The target is a universal stress protein from Alphaproteobacteria, and the binder is a 118-residue nanobody.

Target sequence: MTDVVKKVYDTEDDNQRIFLVVVDNSEEMLVALRFACMRAKSLGGRVALFRDIEPSDYHHWAAVSDLMQQEAREAAEERLNELAQEVVELSGQIPALYIRAGPIEEELIALINEEPTISVLVLAASASKDGPGPLVSHLIGKGTNSCRIPITIVPGNLSASQIDALA

Starting nanobody: QVQLQESGGGLVQAGGSLRLSCAASAALSRFLAYGWYRQAPGKERAAAAAAYPGGGGVAADSVKGRFTISRDNAKNTVYLQMNSLKPEDTAVYYCAATGFRRPNKDYWGQGTQVTVSS

The two are predicted to dock like this:
Amino acid sequence: MTDVVKKVYDTEDDNQRIFLVVVDNSEEMLVALRFACMRAKSLGGRVALFRDIEPSDYHHWAAVSDLMQQEAREAAEERLNELAQEVVELSGQIPALYIRAGPIEEELIALINEEPTISVLVLAASASKDGPGPLVSHLIGKGTNSCRIPITIVPGNLSASQIDALA
Amino acid sequence: QVQLQESGGGLVQAGGSLRLSCAASAALSRFLAYGWYRQAPGKERAAAAAAYPGGGGVAADSVKGRFTISRDNAKNTVYLQMNSLKPEDTAVYYCAATGFRRPNKDYWGQGTQVTVSS
């Protein structure tokens, strides 16, 4: 497996694996986050966090639209910083943070294509009876030729100890 | 291409303070994040404290409230103020920055030793 000598030369090493987590308001997102952090810690990789800002198309005046977008971006930055604190605690590495505006499915794939260093997408499936969640469903169904990296889908109801044992 | 140079380490008694400096050869706005990692004897290197250029930052729980990161953008310099130092803070401290266009590439300083005696 991995050569331990490589860690001795990490000062200029740019081979870190990037585990991308999509940040939303779901409970299962925290499961995906923990899984990504534990994998990154185990493999010497980095977590990247992605937050999408929903588009708003009801703008009668540009000043009102700009204020609403600024407030949404500020809220996203605050949320990402809270989660970045957790990433540091769990993984020991500082995460990369990404904020995009637009439809989440399109913006997620665009980010993955634009940032070739992103190597794994980590998602959690909702344990809800209504299915695994709209993003997971979309990627399994319609995302086939547009996603260039592996997608890891973890059950959204795993406990912290279960995640740590599997990661 | 980017160079980071640390200074300010040394020997200090428990309860004391030190300020580390890190001068970068490029503008701090070119990074996704910058700050300090540390590696204690026998431990893996881990983030101690870091900041994002747009605002916000992180700090390990073990140093939260005691370590404060700040910057001087005109001098391309990042500072780590370390207060209430404990023997477990003994480590080599590395200034690090993550490149904006390549988030899997970190730039590292050579490290500065901080030793906290009890």
């Amino acid at each position: 497996m991995t050569d331990v000598v490589k860690k001795v030369y990490d000062t200029e090493d740019d081979n870190q694996r990037i585990f991308l987590v999509v940040v939303d308001n779901s409970e299962e997102m925290l499961v995906a986050l923990r899984f990504a952090c534990m994998r990154a810690k185990s493999l010497g990789g980095r977590v990247a966090l992605f937050r999408d800002i929903e588009p708003s198309d009801y703008h009668h005046w540009a000043a009102v639209s700009d204020l609403m977008q600024q407030e949404a971006r500020e809220a996203a930055e605050e949320r990402l910083n809270e989660l970045a604190q957790e990433v540091v605690e769990l993984s020991g590495q500082i995460p990369a943070l990404y904020i995009r505006a637009g439809p989440i499915e399109e913006e997620l794939i665009a980010l993955i294509n634009e940032e070739p260093t992103i190597s794994v997408l980590v998602l959690a499936a909702s344990a809800s009876k209504d299915g695994p969640g709209p993003l997971v469903s979309h990627l399994i169904g319609k995302g086939t030729n547009s996603c260039r990296i592996p997608i890891t889908i973890v059950p959204g109801n795993l406990s912290a100890s279960q995640i740590d044992a599997l990661a | 291409q980017v160079q980071l140079q640390e200074s300010g380490g040394g020997l200090v008694q428990a309860g004391g303070s030190l300020r580390l400096s890190c001068a970068a050869s490029a503008a701090l706005s070119r990074f996704l994040a910058y700050g300090w990692y540390r590696q204690a004897p026998g431990k893996e290197r881990a983030a101690a404290a870091a900041a994002y250029p747009g605002g916000g930052g992180v700090a390990a729980d073990s140093v939260k409230g005691r370590f404060t990161i700040s910057r001087d953008n005109a001098k391309n310099t990042v500072y780590l103020q370390m207060n209430s130092l404990k023997p477990e803070d003994t480590a080599v401290y590395y200034c690090a920055a993550t490149g904006f266009r390549r988030p899997n590439k970190d730039y590292w300083g050579q490290g500065t030793q901080v030793t906290v005696s009890s």

The site combines a helix face around target Asn81 to Glu89, the loop and strand from Gly92 to Tyr98, and a neighboring patch that includes Arg46 and Thr117. Numbering is sequential along each chain, not by an antibody scheme. All structures and binding changes here are computed, and none is measured at the bench. Each candidate is made from, and compared with, the parent sequence, meaning the best design so far.

## Candidate 1

Should the binder carry p.Tyr52Leu, its predicted affinity will fall sharply. In CDR2, Tyr52 rests against target Ile94 and Leu97 and hydrogen-bonds to the Pro95 backbone. Leucine is hydrophobic but lacks the ring and hydroxyl, which may be why no reliable complex emerges.

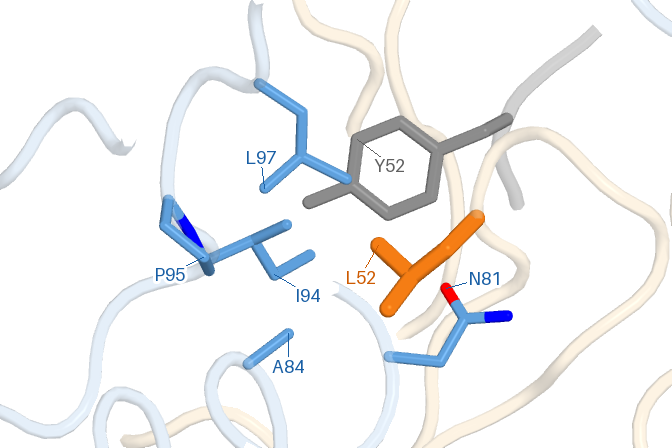
The p.Tyr52Leu swap near target Ile94, Pro95 and Leu97, with the old side chain gray, the new one orange and target residues blue. Only one of the repeated predictions is pictured each time, with dashes for its possible hydrogen bonds; a bond that most other predictions lack is treated as absent in the text.

## Candidate 2

Relative to the parent sequence, p.Asn104Pro with p.Lys105Arg seems to disfavor the modelled complex. In CDR3, Asn104 lies against target Gln16, Ile18 and Thr117, while Lys105 only grazes Asp14. Arginine keeps the charge and proline restricts the backbone, but the variant's placement is uncertain and neither swap can be singled out.

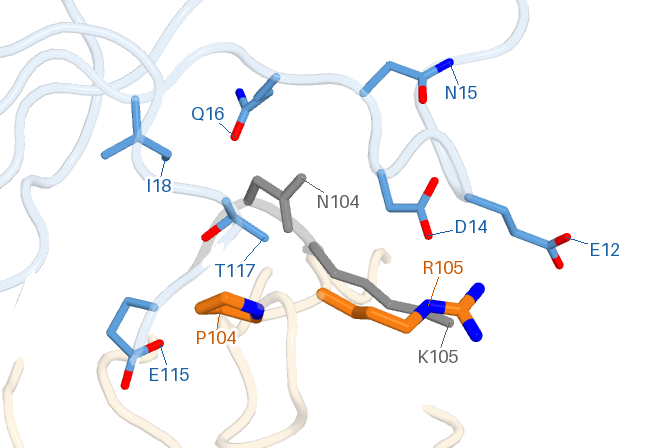
The p.Asn104Pro and p.Lys105Arg swaps, overlaid on the parent's pose near target Asp14, Gln16, Ile18 and Thr117.

## Candidate 3

If p.Asp106Tyr is made, the binder is expected to bind much worse. CDR3 Asp106 forms a salt bridge with target Arg46. Neutral tyrosine cannot supply that charge pairing, a likely reason the variant finds no dependable binding position.

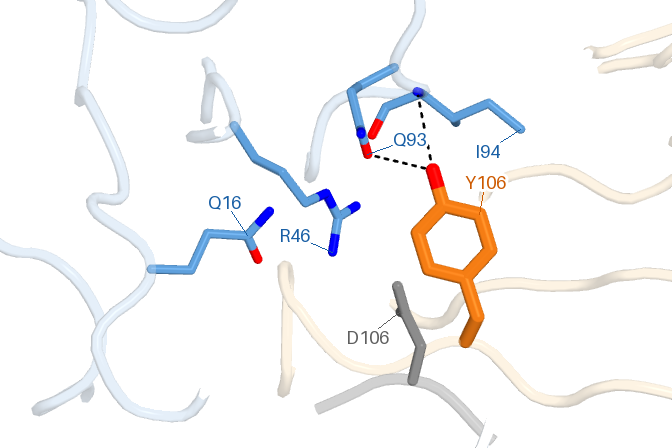
The p.Asp106Tyr swap with target Gln16, Arg46, Gln93 and Ile94.

## Candidate 4

Introducing p.Gly56Pro lowers predicted affinity. Gly56 merely brushes target Asn81, yet the proline variant cannot be placed with confidence. This glycine-rich stretch of CDR2 may need backbone angles that proline forbids.

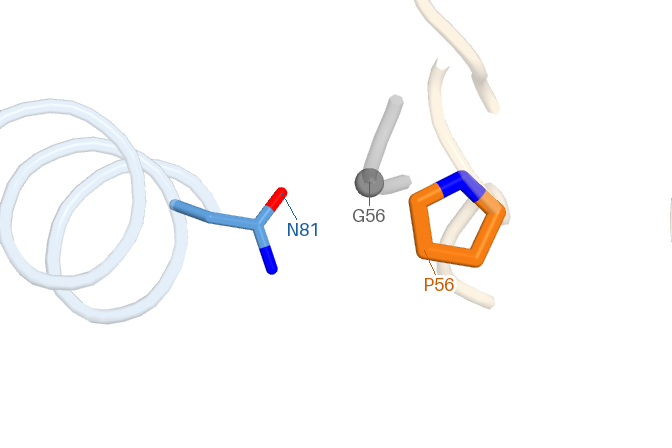
The p.Gly56Pro swap, overlaid on the parent's pose beside target Asn81.

## Candidate 5

In predicted binding, the p.Leu32Ile variant is impaired. CDR1 Leu32 makes only glancing contact with target Ala96, and isoleucine leaves the complex poorly defined. Branching nearer the backbone might fit badly, though so faint a contact explains little.

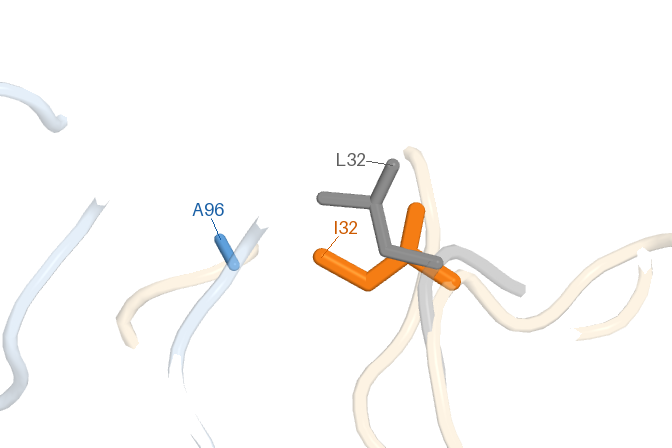
The p.Leu32Ile swap beside target Ala96.

## Candidate 6

Should the binder carry p.Gly56Asp, its computed affinity will drop steeply. No trustworthy pose remains to compare with glycine's light touch on target Asn81. Since proline also fares poorly, the position may depend on glycine's flexibility or small size.

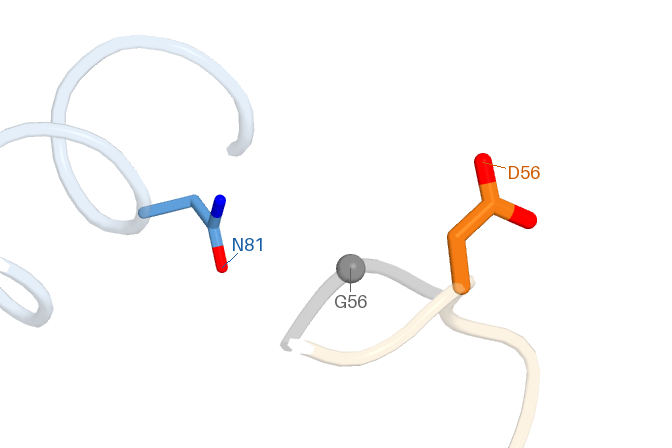
The p.Gly56Asp swap, overlaid on the parent's pose beside target Asn81.

## Candidate 7

Relative to the parent sequence, p.Leu32Met seems to strongly favor the modelled complex. Leucine skims target Ala96, whereas methionine skims Leu97. An unbranched, flexible chain may settle along this strand more easily than leucine or isoleucine, but the contacts do not account for so large a gain. Met32 joins the parent sequence.

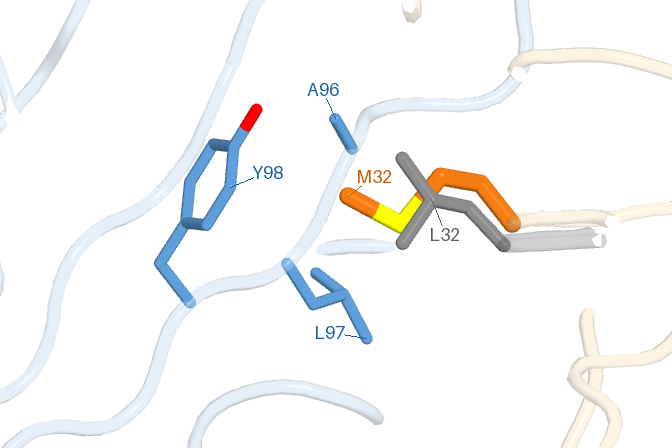
The p.Leu32Met swap with target Ala96, Leu97 and Tyr98.

## Candidate 8

If p.Tyr52Thr and p.Asp106Glu are made, predicted binding is far worse, with no settled pose. Threonine is probably too short to reproduce tyrosine's contacts with target Ile94, Pro95 and Leu97. Glutamate keeps the charge that pairs with target Arg46 but extends it farther. Their separate effects are unknown.

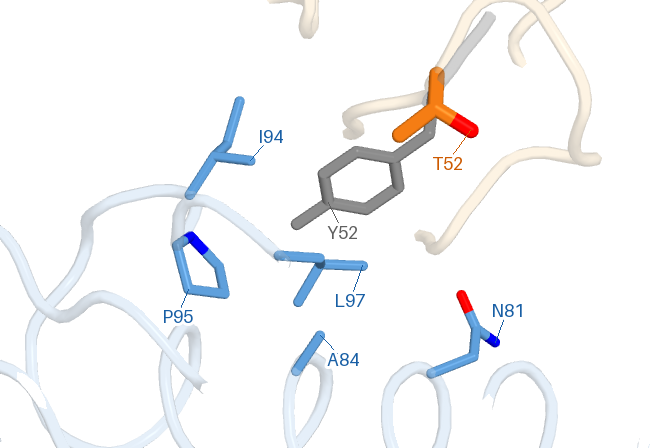
The p.Tyr52Thr swap, overlaid on the parent's pose near target Ile94, Pro95 and Leu97.

## Candidate 9

Introducing p.Thr98Glu greatly lowers expected affinity. CDR3 Thr98 sits at the edge of contact with target Arg46. An acid might seem a natural partner, yet no credible complex results. Glutamate may be too long here, or may repel the binder's Asp106, which already engages that arginine.

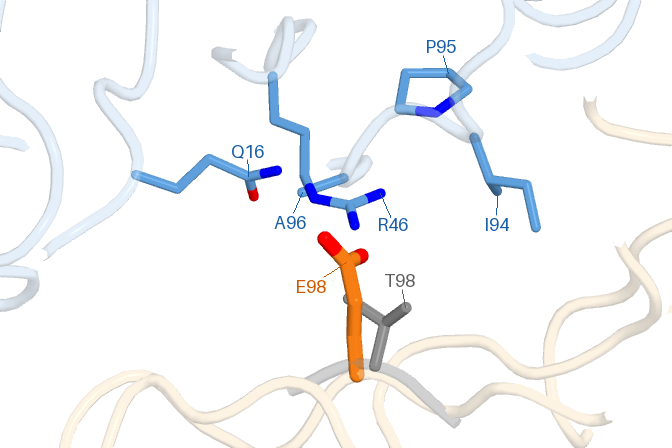
The p.Thr98Glu swap, overlaid on the parent's pose near target Arg46, Ile94 and Ala96.

## Candidate 10

Binding-wise, the p.Pro103Tyr variant is predicted to be severely impaired. CDR3 Pro103 leans on target Thr117 and hydrogen-bonds through its backbone to Arg46; tyrosine holds no lasting contact. The pose shifts, and binder Arg101 gains a backbone hydrogen bond to target Glu115. However, Tyr52 leaves target Ile94, and Asn104 leaves target Gln16 and Ile18. Proline's rigidity plausibly organizes the loop.

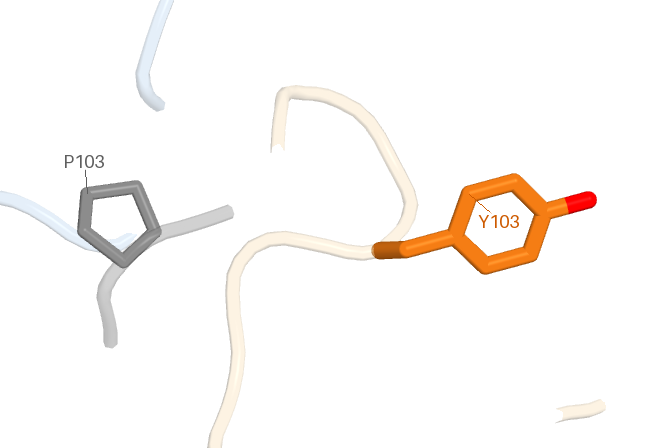
The p.Pro103Tyr swap, with the old binder overlaid on the new pose and no target residue near enough to draw.

## Candidate 11

Should the binder carry p.Gly57Thr and p.Asn104Pro, its predicted affinity will fall. In CDR2, Thr57 preserves glycine's backbone hydrogen bond to target Asn81. Pro104 keeps target Thr117 but gives up Gln16 and Ile18. As the pose moves, Tyr52 gains contact with target Ala84 and Pro103 loses its bond to target Arg46. The losses cluster in CDR3, suggesting the proline is responsible without isolating it.

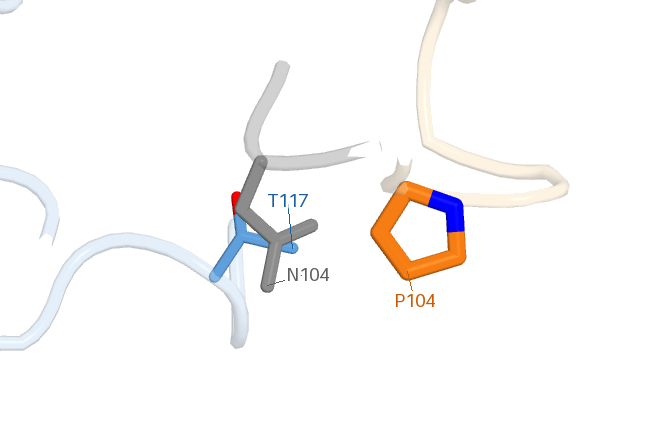
The p.Asn104Pro swap beside target Thr117, with the old binder overlaid on the new pose.

## Candidate 12

Relative to the parent sequence, p.Gly54Ser with p.Asn104Leu seems to favor the modelled complex. CDR2 Ser54 just reaches target Glu77, where glycine has no stable contact. Leu104 exchanges asparagine's contacts with target Gln16, Ile18 and Thr117 for a backbone hydrogen bond to Glu115.

The binder repositions. Thr98 now hydrogen-bonds to target Arg46, and Arg102 lies against target Glu114 in a salt bridge. These gains may outweigh Tyr52 losing target Ile94 and Pro103 losing its bond to target Arg46. Both swaps carry forward, with the credit undivided.

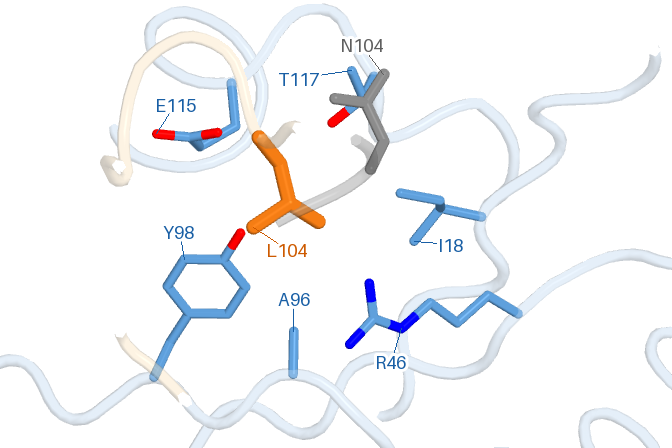
The p.Asn104Leu swap near target Ile18, Glu115 and Thr117, with the old binder overlaid on the new pose.

## Candidate 13

If p.Ala50Asp and p.Leu104Trp are made, the binder is predicted to bind much worse, and its placement becomes unreliable. CDR2 Ala50 sits against target Ile94, a hydrophobic neighbor ill suited to a charge. Tryptophan's bulk could disturb the backbone bond between position 104 and target Glu115. Either swap or both may be responsible.

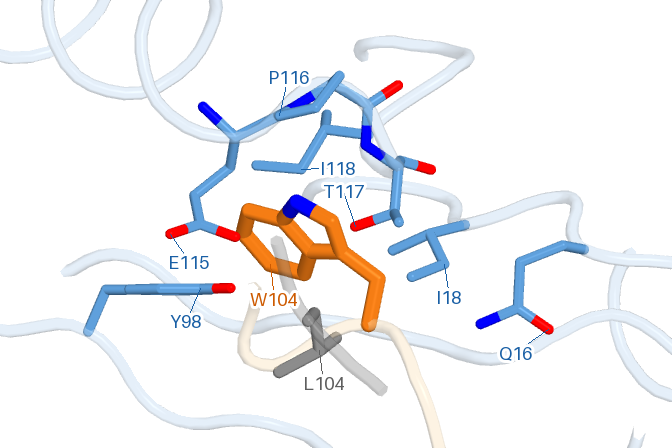
The p.Leu104Trp swap, overlaid on the parent's pose near target Ile18, Glu115, Pro116 and Thr117.

## Candidate 14

Introducing p.Arg102Gln leaves predicted affinity about the same. CDR3 Arg102 forms a salt bridge with target Glu114 but also approaches the like charge of target Arg100. Glutamine stays against Glu114 and hydrogen-bonds to its backbone. That bond and the relief from repulsion may offset the lost bridge. The parent sequence keeps arginine.

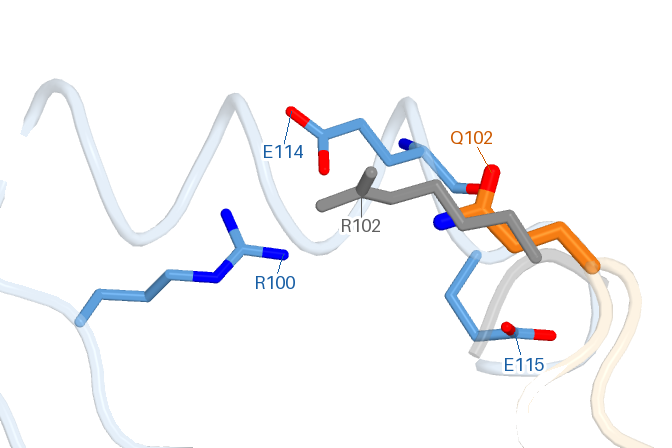
The p.Arg102Gln swap with target Arg100, Glu114 and Glu115.

## Candidate 15

In computed binding, the p.Asp106Phe variant is heavily impaired. A nonpolar ring replaces the carboxylate paired with target Arg46, and no well-defined complex forms. As with tyrosine, aromatic contact appears to be no substitute for the salt bridge.

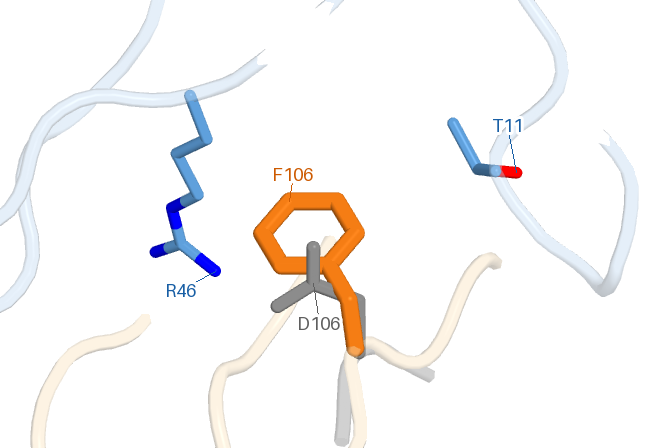
The p.Asp106Phe swap, overlaid on the parent's pose near target Thr11 and Arg46.

## Candidate 16

Should the binder carry p.Asp106Pro, its expected affinity will fall a long way. Proline removes the partner for target Arg46 and constrains the backbone, leaving the pose unresolved. A compact side chain thus fails as the large rings do, pointing to charge as the common factor.

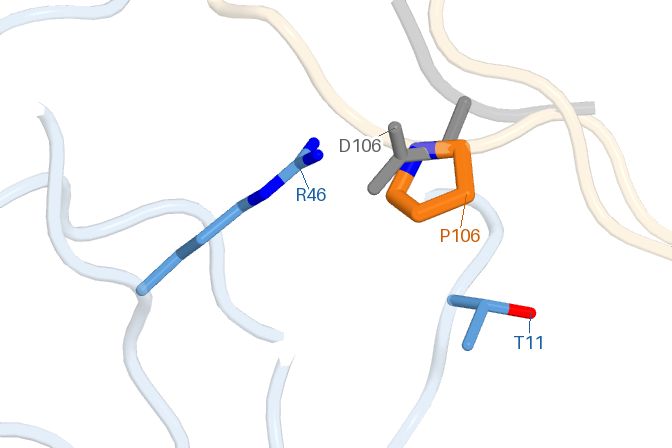
The p.Asp106Pro swap, overlaid on the parent's pose near target Thr11 and Arg46.

## Candidate 17

Relative to the parent sequence, p.Gly57His with p.Leu104Tyr seems to disfavor the predicted complex. His57 retains the backbone bond to target Asn81. Tyr104 gives up leucine's bond to target Glu115, instead contacting Ile18, Arg46, Ala96 and Thr117 and hydrogen-bonding to Arg46. Binder Thr98 stops resting against that arginine, so the ring may be displacing a useful contact. Histidine's share is unknown, but broader contact is clearly no guarantee of improvement.

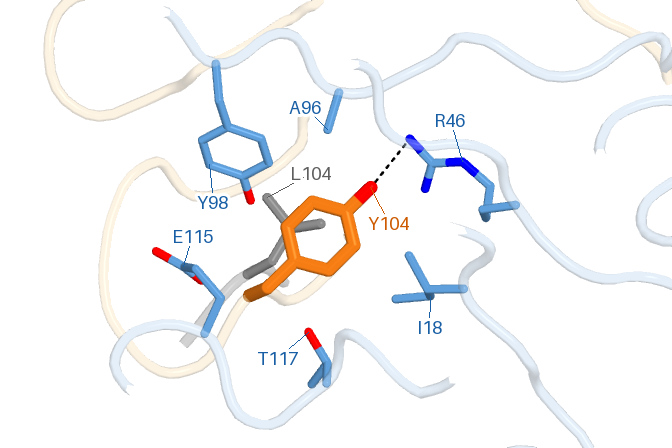
The p.Leu104Tyr swap with target Ile18, Arg46, Ala96, Glu115 and Thr117.

## Candidate 18

If p.Gly57Thr is made, the binder is predicted to bind better. The backbone hydrogen bond to target Asn81 persists, so the contacts offer no direct explanation; threonine may steady CDR2. The result supports suspicion of Pro104 in candidate 11, although the parent sequence differs. Thr57 is kept.

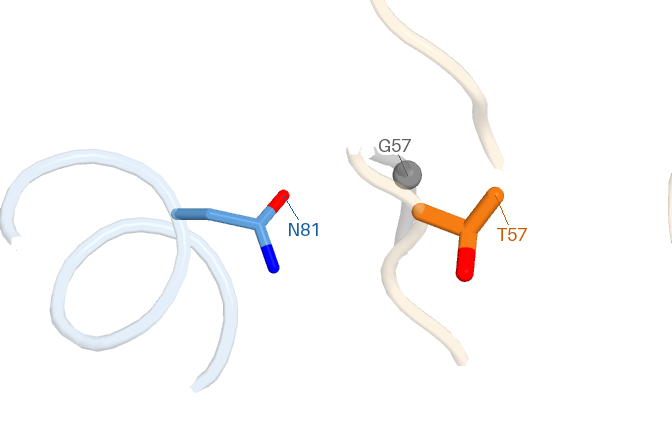
The p.Gly57Thr swap beside target Asn81.

## The resulting design

Candidate 18 is the best overall, carrying p.Leu32Met, p.Gly54Ser, p.Gly57Thr and p.Asn104Leu. Its predicted binding is far better than the starting nanobody's, and its interface is modelled with confidence.

Final sequence: QVQLQESGGGLVQAGGSLRLSCAASAALSRFMAYGWYRQAPGKERAAAAAAYPSGGTVAADSVKGRFTISRDNAKNTVYLQMNSLKPEDTAVYYCAATGFRRPLKDYWGQGTQVTVSS

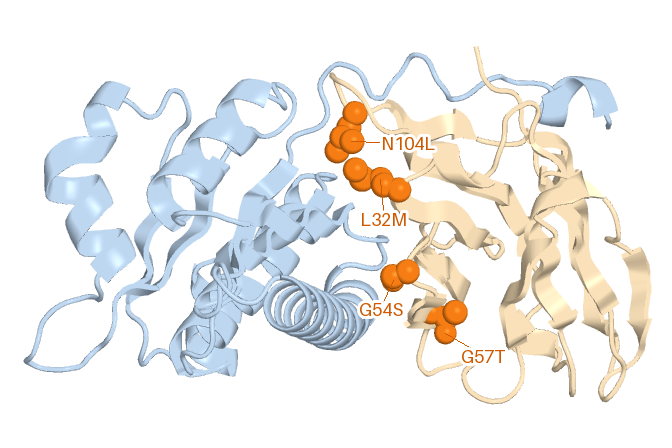
The whole final complex, with the target pale blue, the binder pale orange and side chains that differ from the start as orange spheres.

## What the predictions favor

Along the target's loop and strand, the predictions favor hydrophobic side chains and hydrogen bonds to the backbone. Binder Tyr52 bonds to target Pro95 and contacts Ala84 and Leu97, while flexible Met32 ends up against target Ala96 and Tyr98. Ala50 and framework Tyr37 and Ala47 gather around target Ile94, though none is tested alone.

Along the helix, binder Thr57, Ala59 and Asp61 use their backbones to bond to target Asn81, Gln85 and Glu89, respectively, and Val58 adds nonpolar contact. Threonine is preferred at 57 and glycine at 56, with Ser54 meeting target Glu77.

At target Arg46, the predictions favor acidic Asp106 alongside small, polar Thr98. Nearby, Pro103 and Leu104 meet target Pro116 and Glu115, and position 102 accepts arginine or glutamine.

The swaps to avoid are neutral residues at 106, leucine at 52, isoleucine at 32, proline or aspartate at 56, glutamate at 98 and tyrosine at 103. Proline or an aromatic ring at 104, threonine at 52, aspartate at 50 and glutamate at 106 also merit caution, though these appear only in paired swaps.